The target is a cupin domain-containing protein from Betaproteobacteria.

Target sequence: MGGPDYSPVFGGCVEGDRMMVAVMRAPAGKFADLHSHPNEQWIYILEGRLEFHIEDQVQILGPGAVIYIPAEKLHKAGALPDSDCVFFTCKDAASGLHGTKHPE

Starting antibody Fv, with heavy (H:) and light (L:) chains each numbered sequentially: VH: EVQLQQSGAELARPGASVKLSCKASGYISTNHFMQWVKQRPGQGLEWIGAIKAFDGETRYIQNFKGKATLTADKSSSTAYMQLSSLASEDSAVYYCARFPTYDDNYARSYWGQGTSVTVSS VL: DIVMTQSPASLSMAIGEKVTIRCITSTDLKKILNWYQQKPGEPPKLLISEASNLAPGVPSRFSSSGYGTDFVFTIENMLSEDVADYYCLQIRHVPATFGGGTKLEIK

Co-folded model of the target and the binder:
């Protein structure tokens, strides 16, 4: 399963009645465009490092980090160049799988 | 614990090719780039390029395009660098390395012991 | 390519003195700058990652700070075992680039 046009992230997704979960791969050195989605999103980093941007904050997070993205909050992220970032993620199923790219 | 074991010293004539190896022991992710670095005697560190074993993606600094060719073998956890058309300026120590990244909440970096390449007529 | 201007190129210090090495970069690295130590005949050893995080087993007399384009590496109370070459390394952008190095000697 591939990601939307605004993100190079790809992986496998399983959709339940209320929740979607996935193990996703962010390719090393590639960055998603700024975007939002109606789902709350949780991310748990399994491998590699993710540079994460939300609300004027920039964080570089590695394995064991838990990231919370509130509903409709603009964010973007990318894996550092040295490694792919592999992460687990979940969202609610009712709001769809993909978000909305922020017009630049 | 991860160790990077590099192949032995090489003595070559101008115009020849050599292929250096770097074998990882212990756990190492195929998602991480294996880096290659050159150091001439008494000189600093010079990045050559890198390879990601997961999909074979390579990166090279412009100076080494055509000079160095990187390959990797996932089944043996071994990365290779072939240097072609050897000249005296290729005489150096060559390192394989993993640059800092997280495996277990710590940033870790591993370097091989280096392989000396000497080009002489 | 990112230019890493490391200074000084060489430095002679007495035991117990404070060592300061700088790395100025041509592009904003955020905090993604690393410091390595290399002793003669050895591969480089990671001292500090991400501008300020000590690698495991590295003594607390080593420290670094910086964000963006200006980074500083410090050894408090130099010891004889600190005689080595020191390099900054950026890995935020491809190609990765090293600073020119600093040779640290005992005065």
């Amino acid at each position: 399963m591939g990601g939307p046009d605004y993100s190079p992230v790809f992986g496998g997704c399983v959709e339940g009645d209320r929740m979607m979960v996935a193990v996703m791969r962010a390719p090393a050195g590639k960055f998603a465009d700024l975007h939002s989605h109606p789902n709350e999103q949780w991310i748990y980093i399994l491998e590699g490092r993710l540079e994460f941007h939300i609300e004027d904050q920039v964080q570089i997070l590695g394995p064991g980090a838990v990231i919370y993205i509130p509903a409709e909050k603009l964010h973007k992220a990318g894996a550092l160049p040295d490694s792919d970032c592999v992460f687990f993620t979940c969202k609610d199923a009712a709001s769809g799988l993909h978000g909305t790219k922020h017009p630049e | 614990e991860v160790q990077l074991q590099q192949s032995g010293a090489e003595l070559a004539r101008p115009g020849a090719s050599v292929k250096l190896s770097c074998k990882a022991s212990g756990y190492i992710s195929t998602n991480h780039f294996m880096q290659w670095v050159k150091q001439r005697p008494g000189q600093g560190l010079e990045w050559i390029g890198a390879i990601k074993a997961f999909d074979g993606e390579t990166r090279y600094i412009q100076n080494f395009k055509g000079k160095a060719t990187l390959t990797a073998d996932k089944s043996s956890s071994t990365a290779y660098m072939q240097l072609s058309s050897l000249a005296s300026e290729d005489s150096a120590v060559y390192y394989c390395a993993r640059f800092p990244t997280y495996d277990d909440n710590y940033a870790r970096s591993y370097w091989g012991q280096g392989t000396s390449v000497t080009v002489s007529s | 390519d990112i230019v890493m201007t490391q200074s000084p190129a060489s430095l002679s210090m007495a035991i117990g003195e404070k060592v300061t090495i700088r790395c100025i970069t041509s592009t904003d690295l955020k905090k993604i700058l690393n410091w390595y130590q290399q002793k003669p005949g050895e591969p480089p050893k990671l001292l500090i990652s991400e501008a300020s995080n000590l690698a495991p087993g590295v003594p607390s007399r080593f420290s670094s700070s910086g964000y963006g384009t200006d980074f500083v590496f410090t050894i408090e109370n130099m010891l004889s075992e600190d005689v080595a070459d020191y390099y900054c390394l950026q890995i935020r952008h491809v190609p990765a680039t090293f600073g020119g190095g600093t040779k640290l000697e005992i005065k």

All structures and binding effects here are computed predictions, not experimental measurements.

Q: Does H:p.Tyr27Leu + H:p.Arg59Tyr reduce predicted affinity relative to the template, the best design so far? H:Tyr27 has no stable target contact, while H:Arg59 in CDR-H2 hydrogen-bonds to the backbone of target Ala28 and Pro81.

A: Yes, affinity seems to decrease, and the variant cannot be placed reliably. Tyrosine may fail to replace arginine's bonds to the backbone, though either substitution could be responsible.

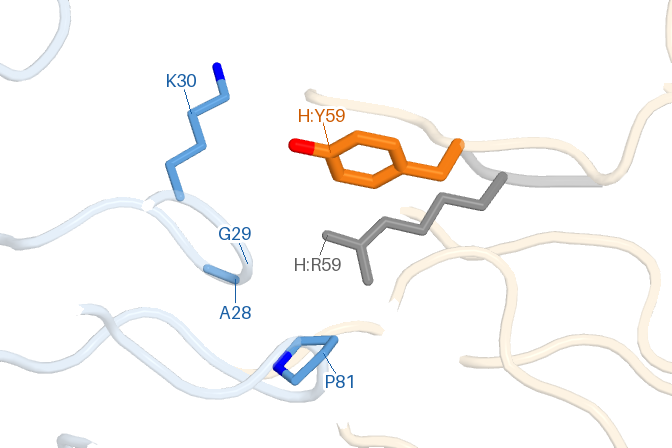
H:p.Arg59Tyr near target Ala28 and Pro81, with the old side chain gray, the new one orange and target residues blue. In every panel, a dashed line is a polar contact in that particular model; the description keeps to bonds found in a majority of the models.

Q: Is the modelled effect of H:p.Tyr27Arg + H:p.Tyr102His + H:p.Asp103Thr + L:p.Ile32Met enhancing, neutral or detrimental? H:Tyr102 in CDR-H3 rests against target Arg49 and Pro63, and L:Ile32 in CDR-L1 against target Ile60. The other two make no lasting contact.

A: Detrimental, with no dependable pose. Disturbing two packing residues is a plausible cause.

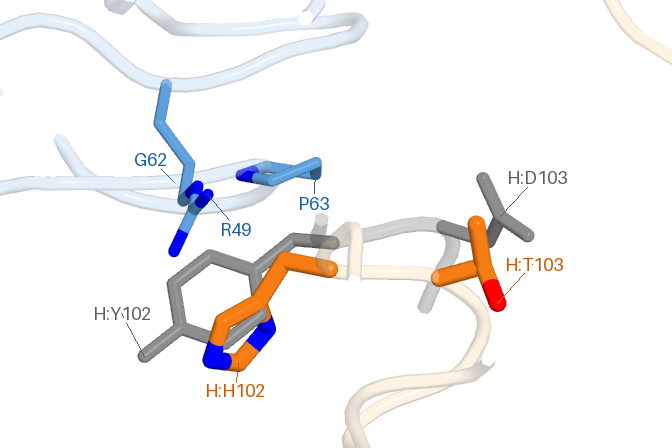
H:p.Tyr102His + H:p.Asp103Thr near target Arg49, Gly62 and Pro63.

Q: What would you expect from H:p.Ala107Leu? This CDR-H3 alanine has no steady hold on the target.

A: Expect much stronger binding, probably; this becomes the template. H:Leu107 packs against target Arg49, likely covering the nonpolar stem that alanine cannot reach. L:Ile32 also gains target Leu80, while H:His32 loses a hydrogen bond to target Ser83.

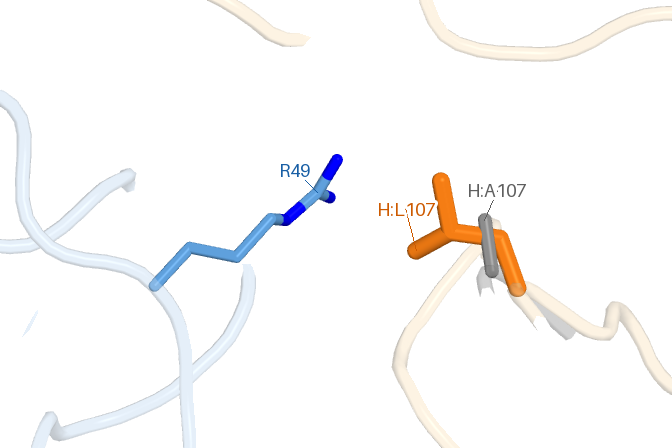
H:p.Ala107Leu beside target Arg49.

Q: How does H:p.Lys52Tyr compare with the template in predicted affinity? H:Lys52 in CDR-H2 lies against target Asp84 and forms a salt bridge with it.

A: It falls far short, and its placement is uncertain. A bulky neutral ring cannot supply the charge pairing that this aspartate seems to need.

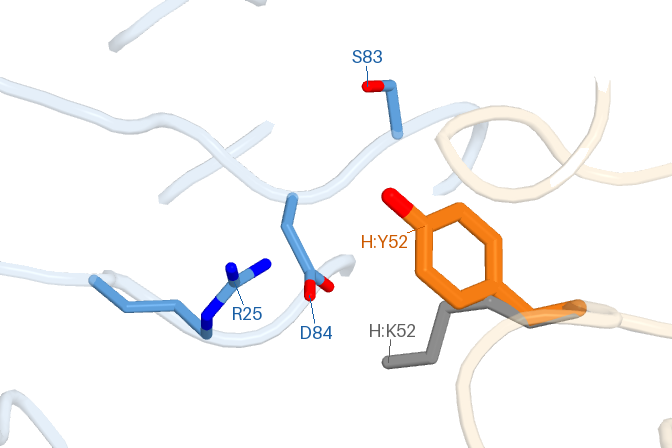
H:p.Lys52Tyr overlaid on the template's pose, near target Arg25, Ser83 and Asp84.

Q: Would you keep or drop H:p.Ser29His + H:p.Asn31Thr + H:p.Phe54Asp + L:p.Lys31Phe? H:Ser29 hydrogen-bonds to target Glu47, and H:Asn31 to target Arg25, Glu47, Ser83 and Asp84, the last two through its backbone. H:Phe54 leans on target Arg25, and L:Lys31 on target Ile60.

A: Drop it; predicted binding suffers badly, and no reliable pose emerges. Disrupting the CDR-H1 hydrogen bonds may contribute, but all four substitutions alter contacts.

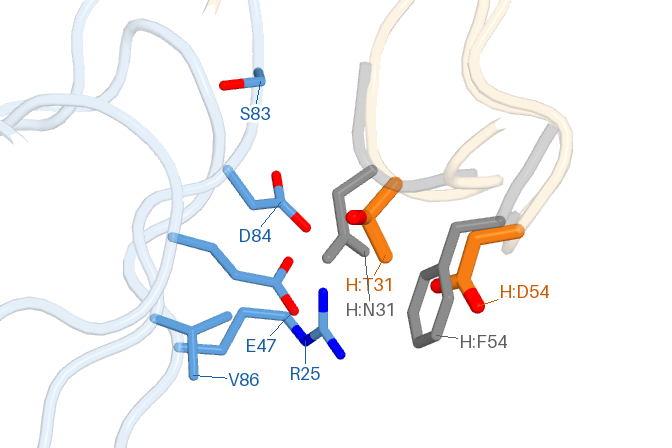
H:p.Asn31Thr + H:p.Phe54Asp near target Arg25, Glu47 and Asp84.

Q: Does H:p.Leu107Trp show enhanced predicted affinity over the template? The leucine sits against target Arg49.

A: No, diminished. Tryptophan still touches Arg49, and H:His32 picks up target Glu47 and Ser83, but H:Tyr102 loses target Arg49 and Gly62. The large ring probably crowds its neighbour, making leucine a better size than either alanine or tryptophan.

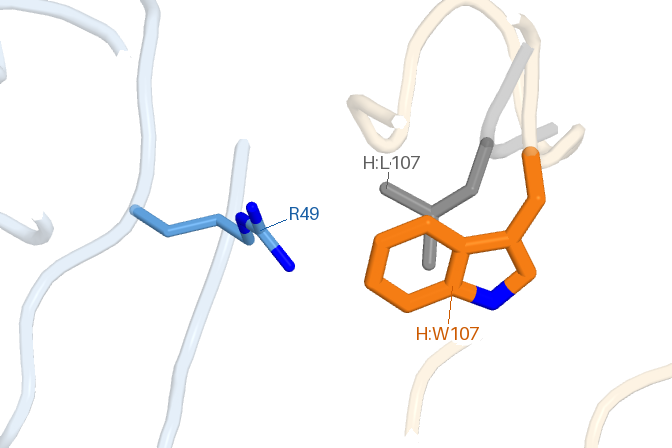
H:p.Leu107Trp beside target Arg49.

Q: Does L:p.Ile32Leu + L:p.Arg92Phe reduce predicted affinity? L:Ile32 touches target Ile60 and Leu80, and L:Arg92 in CDR-L3 forms a salt bridge with target Glu51.

A: Yes, affinity seems to decrease sharply, and the pose is unresolved. Leaving Glu51 without its positive partner is a likely cost, although leucine's different branching may also matter.

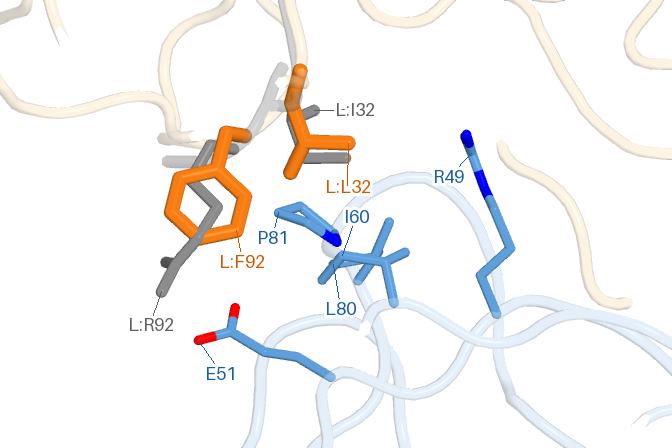
L:p.Ile32Leu + L:p.Arg92Phe near target Glu51, Ile60 and Leu80.

Q: How would you classify the modelled effect of H:p.Phe33Lys + H:p.Arg59Phe + L:p.Lys30Val + L:p.Glu50Trp? H:Phe33 contacts target Ala28 and bonds backbone to backbone with target Asp82, while H:Arg59 holds the backbone of target Ala28 and Pro81. L:Lys30 touches target Val58, and L:Glu50 pairs with target Arg49.

A: Strongly detrimental, with no trustworthy pose. An aromatic contact, hydrogen-bond donors and a salt bridge are removed together, so their costs cannot be separated.

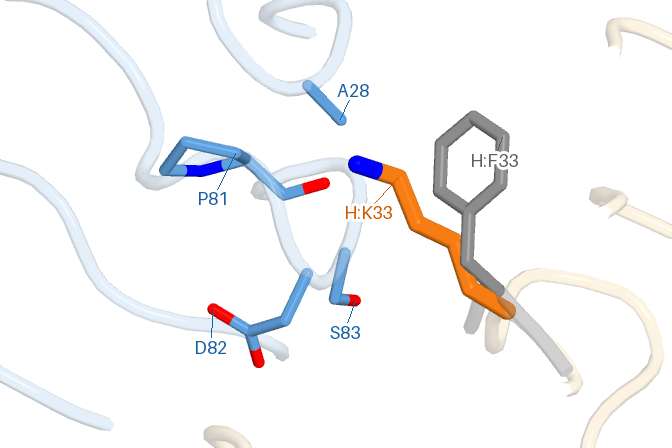
H:p.Phe33Lys overlaid on the template's pose, near target Ala28, Pro81 and Asp82.

Q: What would you expect from H:p.Tyr102Leu + L:p.Arg92Ile? The tyrosine covers target Arg49, Gly62 and Pro63, and the arginine pairs with target Glu51.

A: Expect much weaker binding, likely, with the pose left in doubt. Losing either the ring or the charge could explain it.

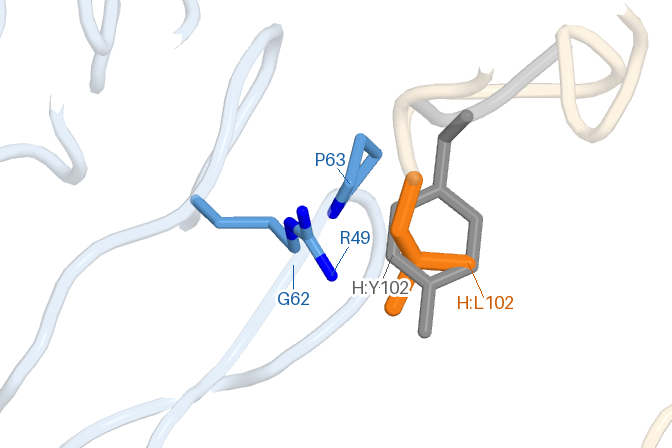
H:p.Tyr102Leu near target Arg49, Gly62 and Pro63.

Q: How does H:p.Tyr102Met alone compare with the template in predicted affinity? It replaces the same ring over target Arg49, Gly62 and Pro63.

A: It falls far short and cannot be confidently positioned. Hydrophobicity alone appears insufficient. Tyrosine's broad, flat face probably suits this patch, consistent with the losses in the variants carrying histidine or leucine.

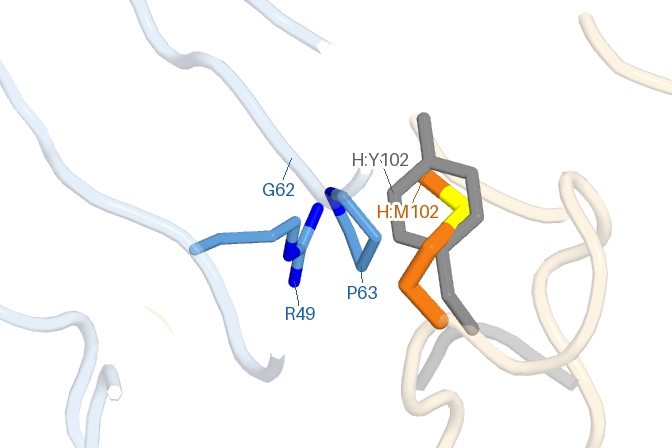
H:p.Tyr102Met near target Arg49, Gly62 and Pro63.

Q: Would you keep or drop H:p.Thr101Val + L:p.Ile32Val? H:Thr101 in CDR-H3 now only grazes target Asp82, while L:Ile32 touches target Ile60 and Leu80.

A: Keep it as the template; predicted binding improves. H:Val101 makes no steady contact, and L:Val32 retains only Leu80. The contacts do not explain the gain, and neither substitution can be credited alone.

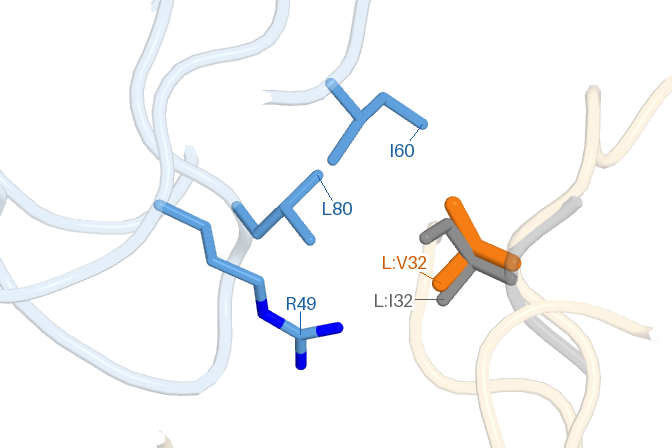
L:p.Ile32Val near target Ile60 and Leu80.

Q: Does L:p.Lys30Tyr + L:p.His93Tyr show enhanced predicted affinity? L:Lys30 in CDR-L1 rests on target Val58, and L:His93 in CDR-L3 just brushes target Pro81.

A: No, diminished. L:Tyr30 packs against target Val58 and Ile60 and hydrogen-bonds to the Val58 backbone, while L:Tyr93 still only brushes Pro81. L:Ile91 loses target Asp82, which may offset the new contacts.

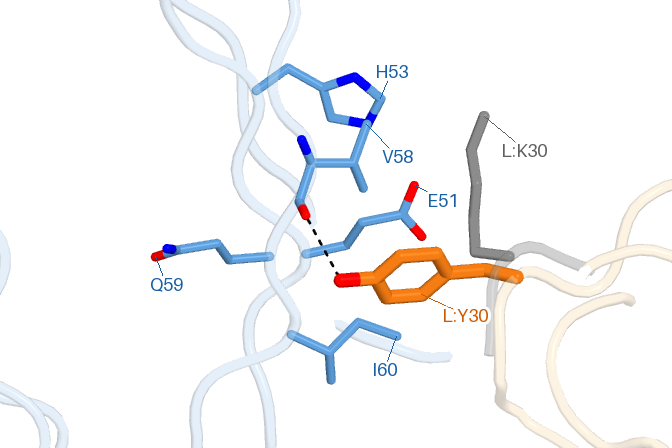
L:p.Lys30Tyr near target Val58 and Ile60.

Q: Does L:p.Leu29Val + L:p.Lys30Tyr reduce predicted affinity? L:Leu29 has no persistent target contact, and L:Lys30 again starts on target Val58.

A: No, affinity seems to increase, and this becomes the template. L:Val29 stays out of contact, but L:Tyr30 now lies against target Glu51 and Val58, and L:Arg92 adds packing with target Phe31 and Glu51. The smaller neighbour may let the tyrosine settle differently; its value seems to depend on context.

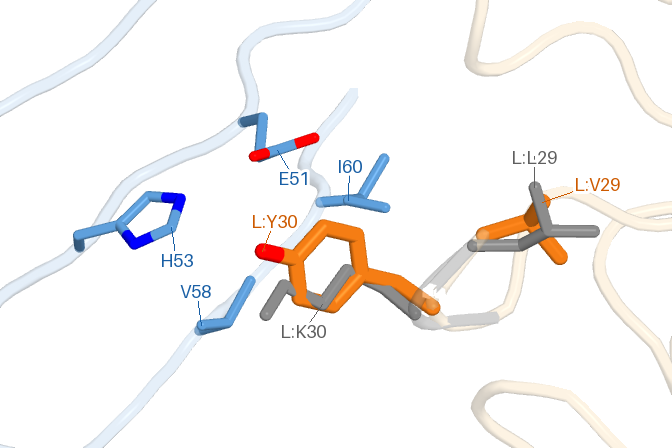
L:p.Leu29Val + L:p.Lys30Tyr near target Glu51 and Val58.

Q: Is the modelled effect of H:p.Ile28Thr + H:p.Phe54Gly + L:p.Ile91Asp + L:p.His93Tyr enhancing, neutral or detrimental? H:Ile28 makes no stable contact, H:Phe54 touches target Arg25, L:Ile91 touches target Asp82, and L:His93 skims target Pro81.

A: Enhancing, so all four join the template. H:Thr28 and H:Gly54 make no steady contact, L:Tyr93 skims Pro81, and L:Asp91 sits against Asp82 despite their like charges. H:Ser29 and H:Asn31 lose their hydrogen bonds to target Glu47, and H:Asn31 its bond to Arg25.

In exchange, H:Gln35 hydrogen-bonds to Asp82, H:Phe99 packs against it, and H:Glu57 forms a salt bridge with target Lys30. A small shift of the binder may account for the gain, which cannot be assigned to one substitution.

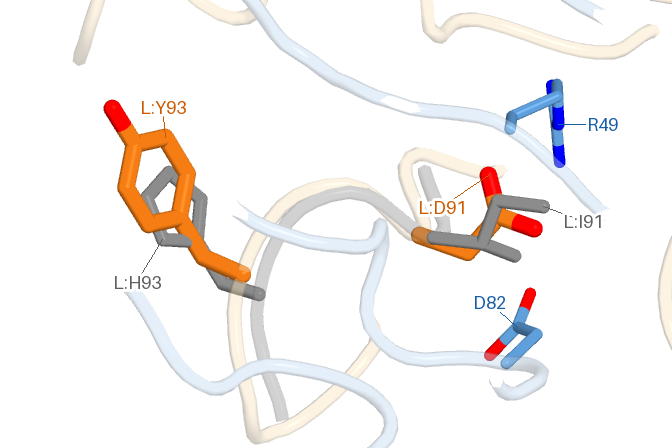
L:p.Ile91Asp + L:p.His93Tyr with target Arg49 and Asp82.

Q: What would you expect from H:p.Phe33Ile + H:p.Lys52Ile + L:p.Val32Tyr + L:p.Asp91Ile? H:Phe33 contacts target Ala28 and Asp82, H:Lys52 pairs with target Asp84, L:Val32 touches target Leu80, and L:Asp91 adjoins target Asp82.

A: Expect much weaker binding, likely, and no reliable pose. Any relief of charge repulsion appears outweighed. Losing the Asp84 salt bridge fits the earlier result at H:Lys52, though the other substitutions may contribute.

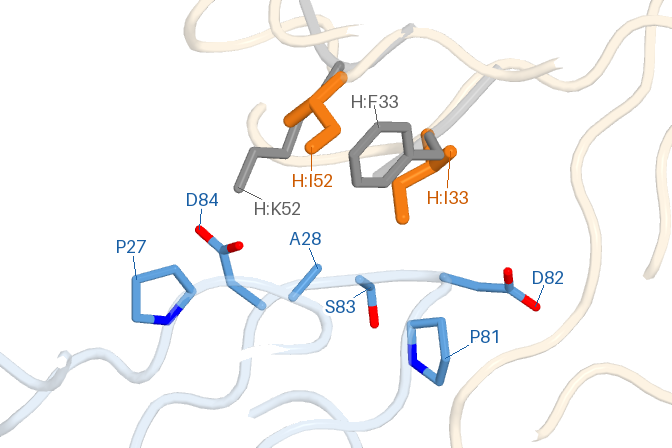
H:p.Phe33Ile + H:p.Lys52Ile overlaid on the template's pose, near target Ala28, Asp82 and Asp84.

The best design overall comes from round 14, with a confidently modelled interface and much stronger predicted binding than the start. It carries H:p.Ile28Thr + H:p.Phe54Gly + H:p.Thr101Val + H:p.Ala107Leu + L:p.Leu29Val + L:p.Lys30Tyr + L:p.Ile32Val + L:p.Ile91Asp + L:p.His93Tyr.

Final sequence: VH: EVQLQQSGAELARPGASVKLSCKASGYTSTNHFMQWVKQRPGQGLEWIGAIKAGDGETRYIQNFKGKATLTADKSSSTAYMQLSSLASEDSAVYYCARFPVYDDNYLRSYWGQGTSVTVSS VL: DIVMTQSPASLSMAIGEKVTIRCITSTDVYKVLNWYQQKPGEPPKLLISEASNLAPGVPSRFSSSGYGTDFVFTIENMLSEDVADYYCLQDRYVPATFGGGTKLEIK

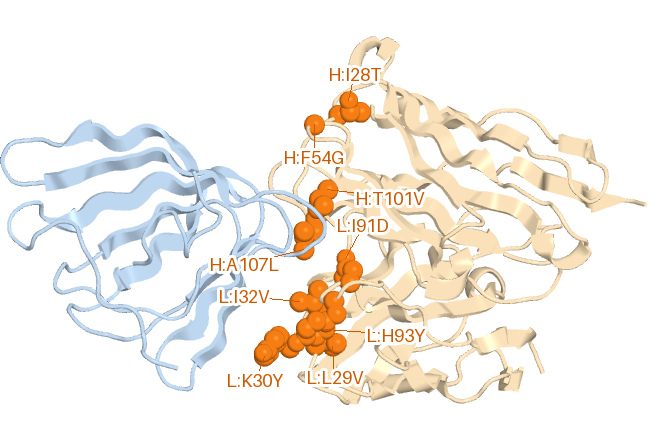
The whole final complex, with the target pale blue, the binder pale orange and side chains that differ from the start as orange spheres.

The predictions most clearly favor tyrosine at H:102 over target Arg49, Gly62 and Pro63, a medium-sized hydrophobic side chain at H:107 against Arg49, and a positive charge at H:52 facing target Asp84. Single substitutions support each of these.

Less directly, they favor keeping the salt bridges from L:Glu50 to target Arg49 and from L:Arg92 to target Glu51, along with H:Phe33 and H:Arg59 against the target loops bearing Ala28, Pro81 and Asp82. Along target Val58 and Leu80, the preferred CDR-L1 combines tyrosine at L:30 with compact valines at L:29 and L:32. Side-chain contacts with target Arg25 and Glu47 appear dispensable.

The changes to avoid, by these predictions, are replacing H:Tyr102, overfilling H:107, and trading salt-bridge partners for uncharged bulk.